Nanobody substitutions against a DUF1905 domain-containing protein

The target was a DUF1905 domain-containing protein from the Patescibacteria group.

Target sequence: MKRDFSFTGIAQQFPGSGGWVYVAVPKKFTKDLKQQRRAWGMYPITAHIGTTSWKTKLMMKKGGDFFVALKTTIRNREKIAIGDQVAVSFKLE

Starting nanobody, numbered sequentially along the chain: EVQLVESGGGLVQAGGSLRLSCVASGIDVDDSLLAWYRQPPGNERDWVATIMDGGARYADSVKGRFTVSRDNAKNTLYLQMNSLEPEDTATYYCWDIDNDIWGQGTLVTVSS

In silico complex, binder last:
């Protein structure tokens, strides 16, 4: 089963007040990820952007595709603004 | 070491309100991906709400009735529960999603 994933995504914000900032995981990875089911519908990963690696979870958005949440401290460290292209890699744990 | 301690559970009448607390140590609640889950008697844990940065998301069953908030000075996550129903009866847990640390839970019983 594929465990290492790499892509470039756009930092986006969910609509509404206080919407989370995220990058969408490309739809082409969804089948492989769903075949490797994890508890709670959340998939533990080690994510990597720039010089930062951190443990987090993939979460599912409406439509059944995954996203990586980008909390403020990660964005500040890597100087990510909404709309930026972001090179992301992650390992499914 | 990350620790989460829930409190504020108890017995409450249907239609009532209750506020749960989750006191954190080893993390800052304002820089964490945190959630509330609940486990009804004899059932699996169900998602209630998740908060990151300035926003929260809620399960459909609790939208409009439950609110998550934080007090950074007390490093505490709150769950305000209004318009409680008997089906809200459960042990409520807070969860540090990224560190995979659960609290021990606090029991909420909603009577008819």
């Amino acid at each position: 089963m594929k465990r290492d994933f790499s892509f470039t995504g756009i930092a986006q914000q969910f609509p509404g007040s206080g919407g989370w900032v995220y990058v969408a995981v490309p739809k082409k990875f969804t089948k492989d990820l769903k075949q490797q089911r994890r508890a709670w519908g959340m998939y533990p990963i080690t994510a990597h952007i720039g010089t930062t690696s951190w443990k987090t979870k993939l979460m599912m958005k409406k439509g059944g595709d995954f996203f990586v949440a980008l909390k403020t401290t990660i964005r500040n460290r890597e100087k990510i603004a909404i709309g930026d292209q972001v090179a992301v890699s992650f390992k499914l744990e | 070491e990350v620790q989460l301690v829930e409190s504020g559970g108890g017995l409450v009448q249907a239609g009532g309100s209750l506020r749960l607390s989750c006191v954190a140590s080893g993390i800052d609640v304002d820089d964490s991906l945190l959630a509330w889950y609940r486990q009804p008697p004899g059932n699996e844990r169900d998602w209630v709400a998740t908060i990151m940065d300035g926003g929260a998301r809620y399960a459909d069953s609790v939208k409009g009735r439950f609110t998550v908030s934080r007090d950074n000075a007390k490093n505490t996550l709150y769950l305000q529960m209004n318009s409680l129903e008997p089906e809200d009866t459960a042990t409520y847990y807070c969860w540090d999603i990224d560190n995979d640390i659960w609290g021990q839970g606090t029991l909420v019983t909603v009577s008819s």

All structures and binding outcomes here are predictions from modelled interfaces, not measurements.

The first mutant combined D to W at position 53 in CDR2 with D to E at position 98 in CDR3, and its predicted interaction was far weaker than that of the starting template. Binder D53 had hydrogen-bonded to target T72 and formed a salt bridge with R75, while binder D98 had hydrogen-bonded to target T56. The mutant could not be placed reliably. Tryptophan cannot form that salt bridge, but this pair alone did not separate the two substitutions.

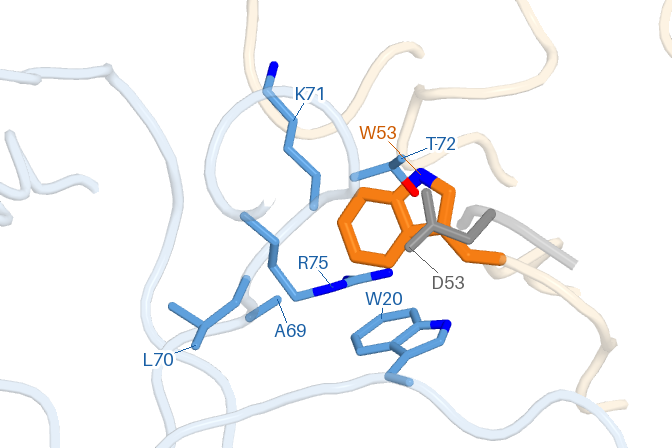
D to W at position 53 near target K71, T72 and R75, with the old side chain gray, the new one orange and target residues blue. Dashes in these pictures mark polar contacts in a single prediction; the text counts only contacts that most of the models share.

With R to E at position 57 in CDR2, the target was predicted to be held more weakly. The arginine had lain against target F14 and W20, whereas the glutamate met only S17, and binder D31 lost its backbone hydrogen bond to target K71. A long, positive side chain probably suited those aromatic rings better than a shorter acid.

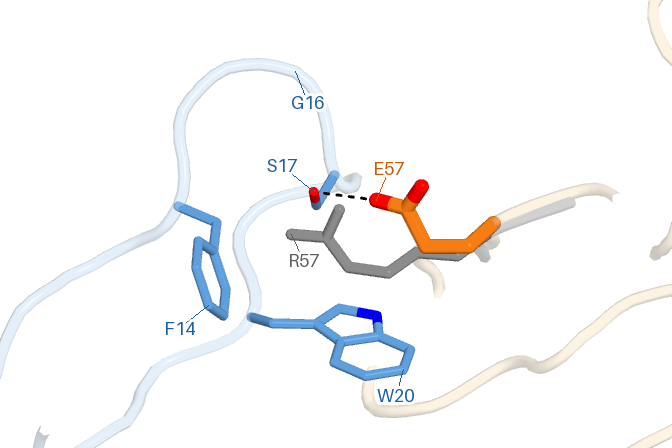
R to E at position 57, with target F14, S17 and W20.

Pairing L to I at position 33 in CDR1 with D to T at position 100 in CDR3 greatly worsened predicted binding. Binder L33 had rested on target M59, and binder D100 had formed a salt bridge with target K57. No dependable model of the complex emerged. Loss of the acid was a plausible cause, although neither substitution was tested alone.

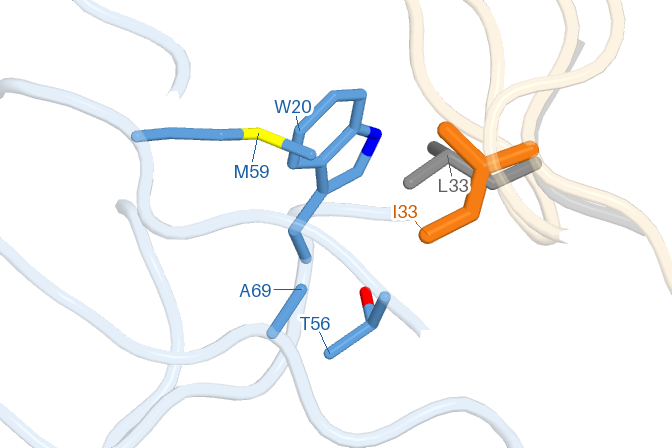
L to I at position 33, with target W20, T56, M59 and A69.

Computationally, the binder carrying G in place of D at position 98 bound far less favorably than the template. The aspartate had contacted K55 and T56 on a target strand, hydrogen-bonding to the latter. Glycine offered no side chain for this and may also have loosened CDR3, which could explain why the binding position became uncertain.

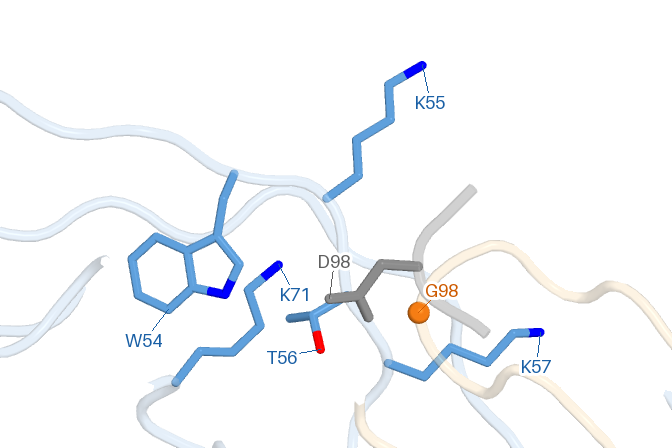
D to G at position 98, with target K55, T56 and K57.

With G to E at position 54 and G to P at position 55, both in CDR2, the binder was expected to bind much worse. Binder E54 only grazed target S17, G18 and G19, while P55 met G18 and kept the backbone hydrogen bond to W20. Nearby, binder M52 gained contact with target L70, and binder D53 gained a backbone hydrogen bond to target W20. However, D53 lost its contact with target K71 and its bond to the T72 backbone, and binder D31 lost its backbone bond to K71. Replacing both flexible glycines seemed to have shifted the loop unfavorably.

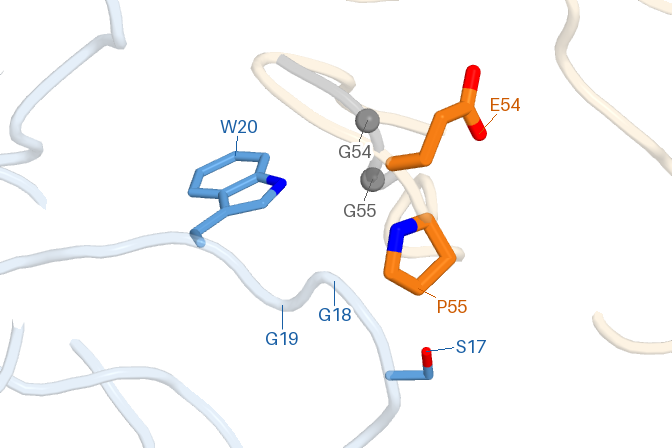
G to P at position 55 and G to E at position 54, with target S17, G18, G19 and W20.

The form with T to Y at position 50 in CDR2 and D to Y at position 100 had a far looser predicted grip. Binder T50 had touched target W20, and D100 had paired with target K57. The new rings added bulk and removed a charge, but without a trustworthy model their effects could not be distinguished. The starting design remained the template.

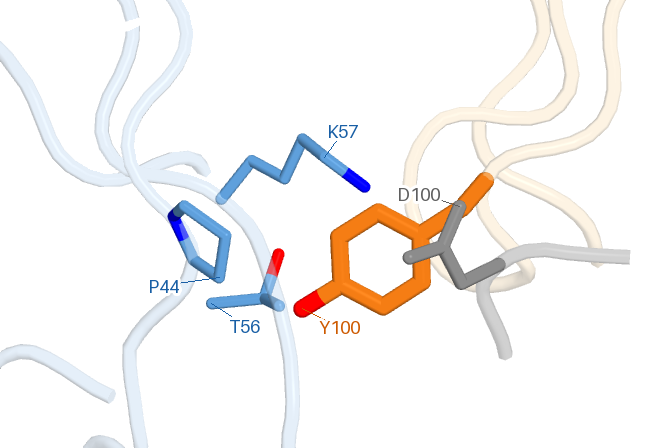
D to Y at position 100, with target P44, T56 and K57.

The interaction made by the mutant with only D to E at position 98 gained predicted strength. Glutamate kept the contacts with target K55 and T56, including the hydrogen bond, and added a salt bridge to target K71. Its extra methylene apparently brought the acid within reach of that lysine. This mutant became the template, and it implicated W53 in the first mutant's decline.

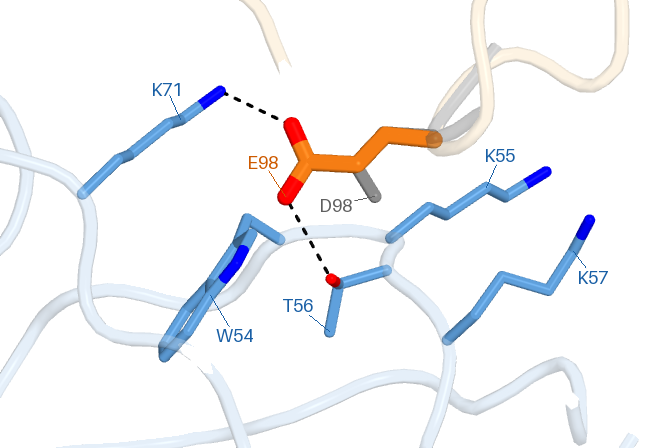
D to E at position 98, with target K55, T56 and K71.

With L to I at position 33 and G to Q at position 54, the target was expected to be held more tightly. Binder I33 stayed on target M59 and also met K71, and binder I97 gained contact with M59. Binder Q54 merely brushed target G18. The contacts hinted at a snugger fit around the isoleucine, but the gain belonged to the pair, and both substitutions were carried forward. Isoleucine's acceptance here also cast suspicion on the earlier D to T at position 100.

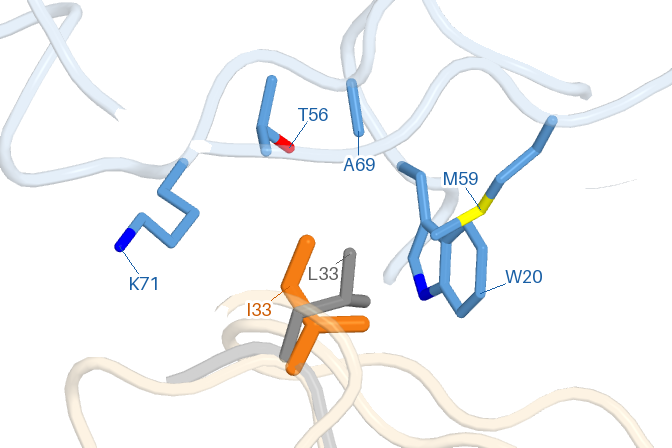
L to I at position 33, with target W20, M59, A69 and K71.

The next substitution, M to I at position 52 in CDR2, improved modelled binding. Methionine had touched target W20, A69 and K71, whereas isoleucine kept W20 and exchanged the others for M59. A compact, branched hydrophobic group may have fitted better between the tryptophan and methionine. I52 joined the template.

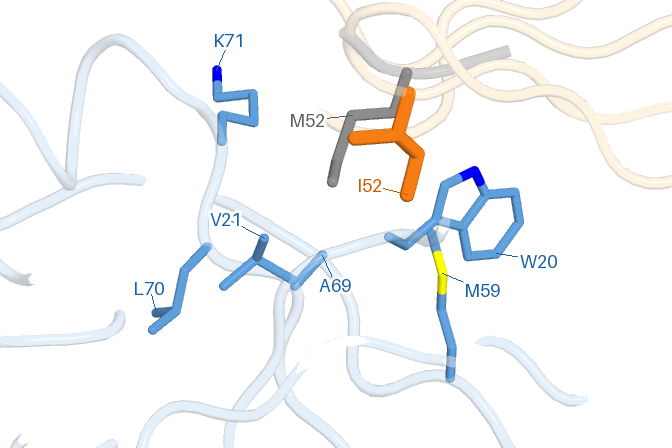
M to I at position 52, with target W20, M59, A69 and K71.

In the calculations, the binder carrying D to K at position 53 compared very unfavorably with the template. The aspartate had bonded to the side chain and backbone of target T72 and paired with R75, both in a helix. The mutant had no reliable placement. Lysine probably forfeited those bonds while bringing positive charge close to target K71 and R75.

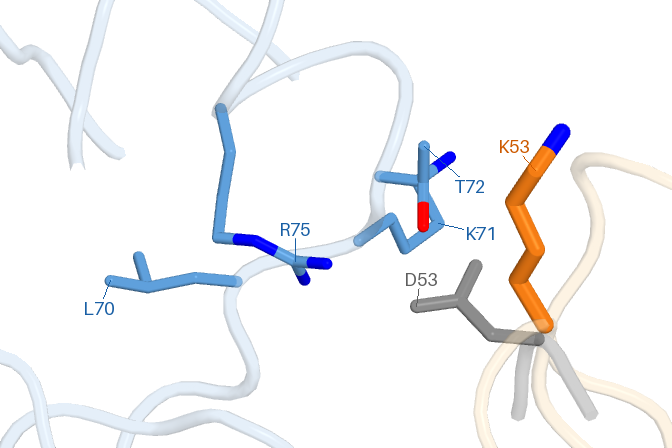
D to K at position 53, laid onto the earlier design's pose, with target K71, T72 and R75.

With R to K at position 57, the binder was predicted to bind about as well as before. In this template the arginine touched target W20, and the lysine touched both W20 and F14. Together with the glutamate result, this suggested that either long, positive side chain could serve beside these rings. The template kept R57.

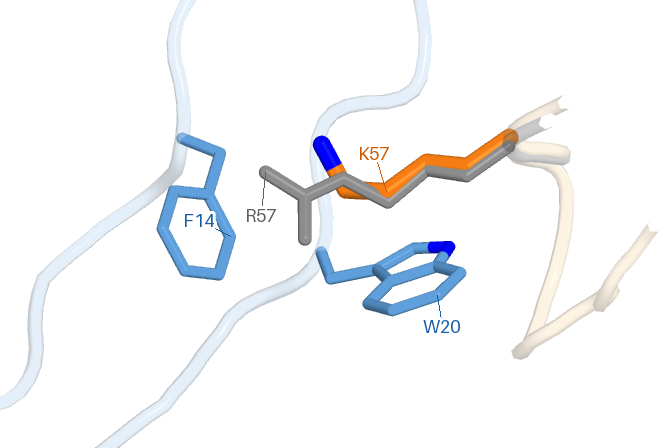
R to K at position 57, with target F14 and W20.

The form with W to M at position 95 in CDR3 gripped the target about as tightly in the model. Tryptophan had lain against target W40 and M42, while methionine only skimmed target K57, and binder I97 lost contact with target M59. The contacts did not explain why these losses cost so little. W95 was retained.

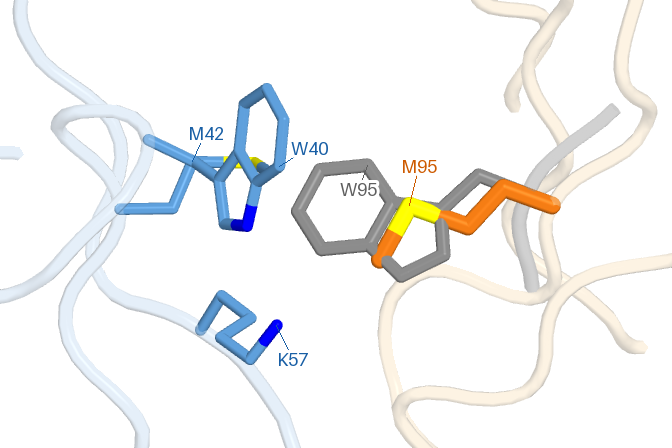
W to M at position 95, with target W40, M42 and K57.

The interaction made by the mutant with only T to Y at position 50 lost predicted strength. Threonine had sat against target W20, but tyrosine met M42 and M59 instead. Binder I33 and I97 both lost contact with target M59, and binder G55 lost its backbone hydrogen bond to target W20. The large ring appeared to make its own contacts at its neighbors' expense.

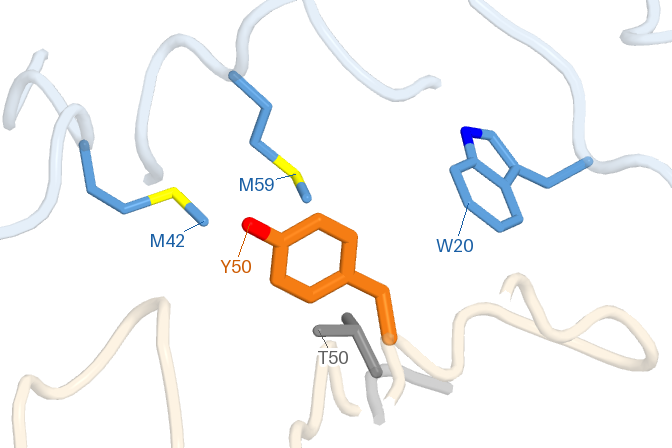
T to Y at position 50, with target W20, M42 and M59.

With D to T at position 53, the target was predicted to be held far more weakly. Again the complex could not be modelled with confidence. Threonine is small and can hydrogen-bond, so bulk and charge reversal could not account for every decline at this position. The likelier common cause was loss of the carboxylate that engaged target T72 and R75.

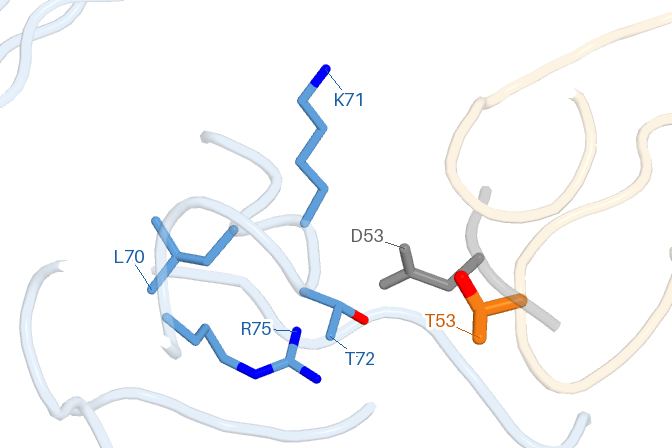
D to T at position 53, with target K71, T72 and R75.

Another substitution, T to R at position 50, worsened computed binding. Arginine kept the contact with target W20 and added M42, so lost contacts were not the explanation. As with tyrosine, the side chain may have been too large, and here it also put a charge into hydrophobic surroundings. T50 stayed in the template.

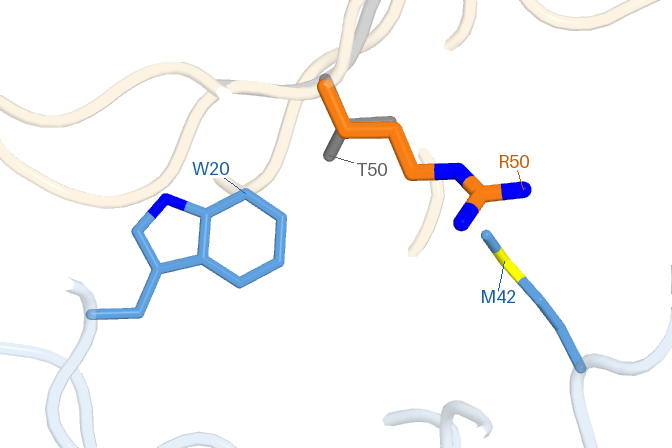
T to R at position 50, with target W20 and M42.

Computationally, the binder carrying I to S at position 52 bound far less favorably. Serine still touched target W20 and hydrogen-bonded to it, but no longer reached M59. Binder Q54 gained contacts with target W20 and V21, including a bond to the V21 backbone, while binder D53 lost its salt bridge to target R75. The new hydrogen bonds apparently could not offset the missing hydrophobic bulk and charge pair.

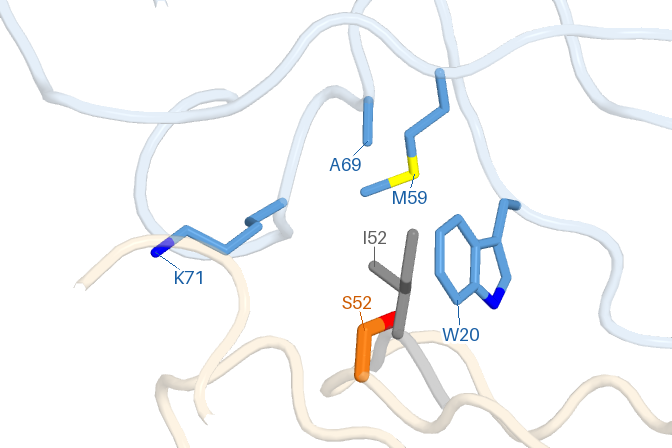
I to S at position 52, with target W20 and M59.

With D to N at position 31 in CDR1, predicted binding was about the same. Asparagine kept the backbone hydrogen bond to target K71 and the hydrogen bond to T73, but gave up the template's salt bridge to K71. That charge pair seemed dispensable, perhaps because binder E98 also engaged the lysine. The template kept D31.

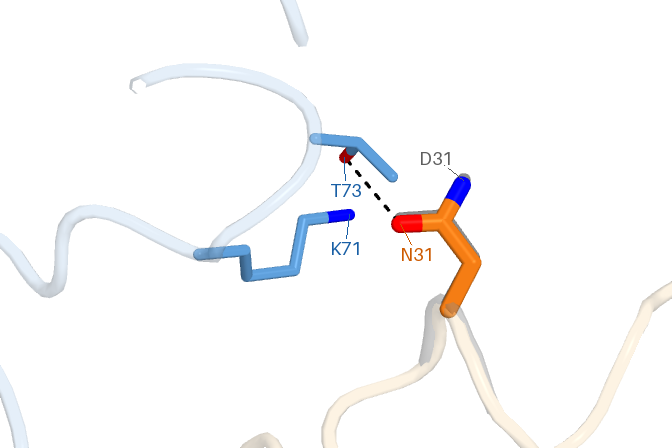
D to N at position 31, with target K71 and T73.

The best design was therefore the template carrying I33, I52, Q54 and E98. It had a confidently modelled interface and was predicted to bind far better than the starting nanobody.

Final sequence: EVQLVESGGGLVQAGGSLRLSCVASGIDVDDSILAWYRQPPGNERDWVATIIDQGARYADSVKGRFTVSRDNAKNTLYLQMNSLEPEDTATYYCWDIENDIWGQGTLVTVSS

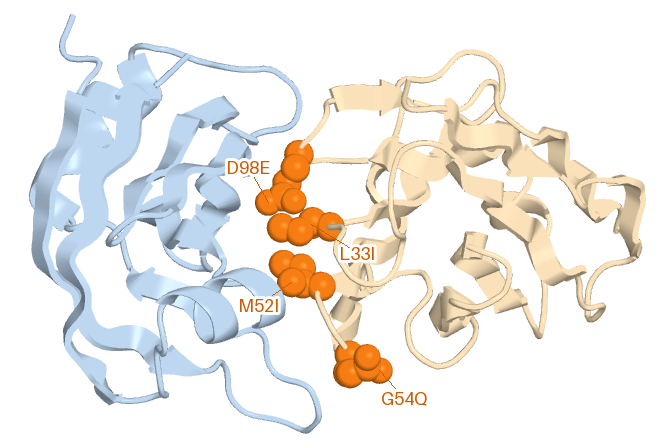
The whole final complex, with the target pale blue, the binder pale orange and the side chains that differ from the start as orange spheres.

Overall, the predictions favored acidic side chains facing the target's basic residues. The clearest case was binder D53 against target T72 and R75, where every replacement fared much worse. At binder position 98, glutamate was preferred, holding target T56 while reaching K71, and glycine was strongly disfavored. Binder D100 also looked worth keeping opposite target K57, although it was only changed in pairs. At binder position 31, aspartate or asparagine served beside target T73.

Around target W20 and M59, the predictions favored compact packing: isoleucine at binder position 52, threonine at 50 and, as part of a pair with Q54, isoleucine at 33. Position 57 suited arginine or lysine beside the target's aromatic rings. They argued against large side chains at 50, serine at 52, glutamate at 57, and the E54 and P55 combination. Binder W95 tolerated methionine, while the roles of I97 and of framework Y37, R45 and W102, which lay against target W40, remained untested by substitution.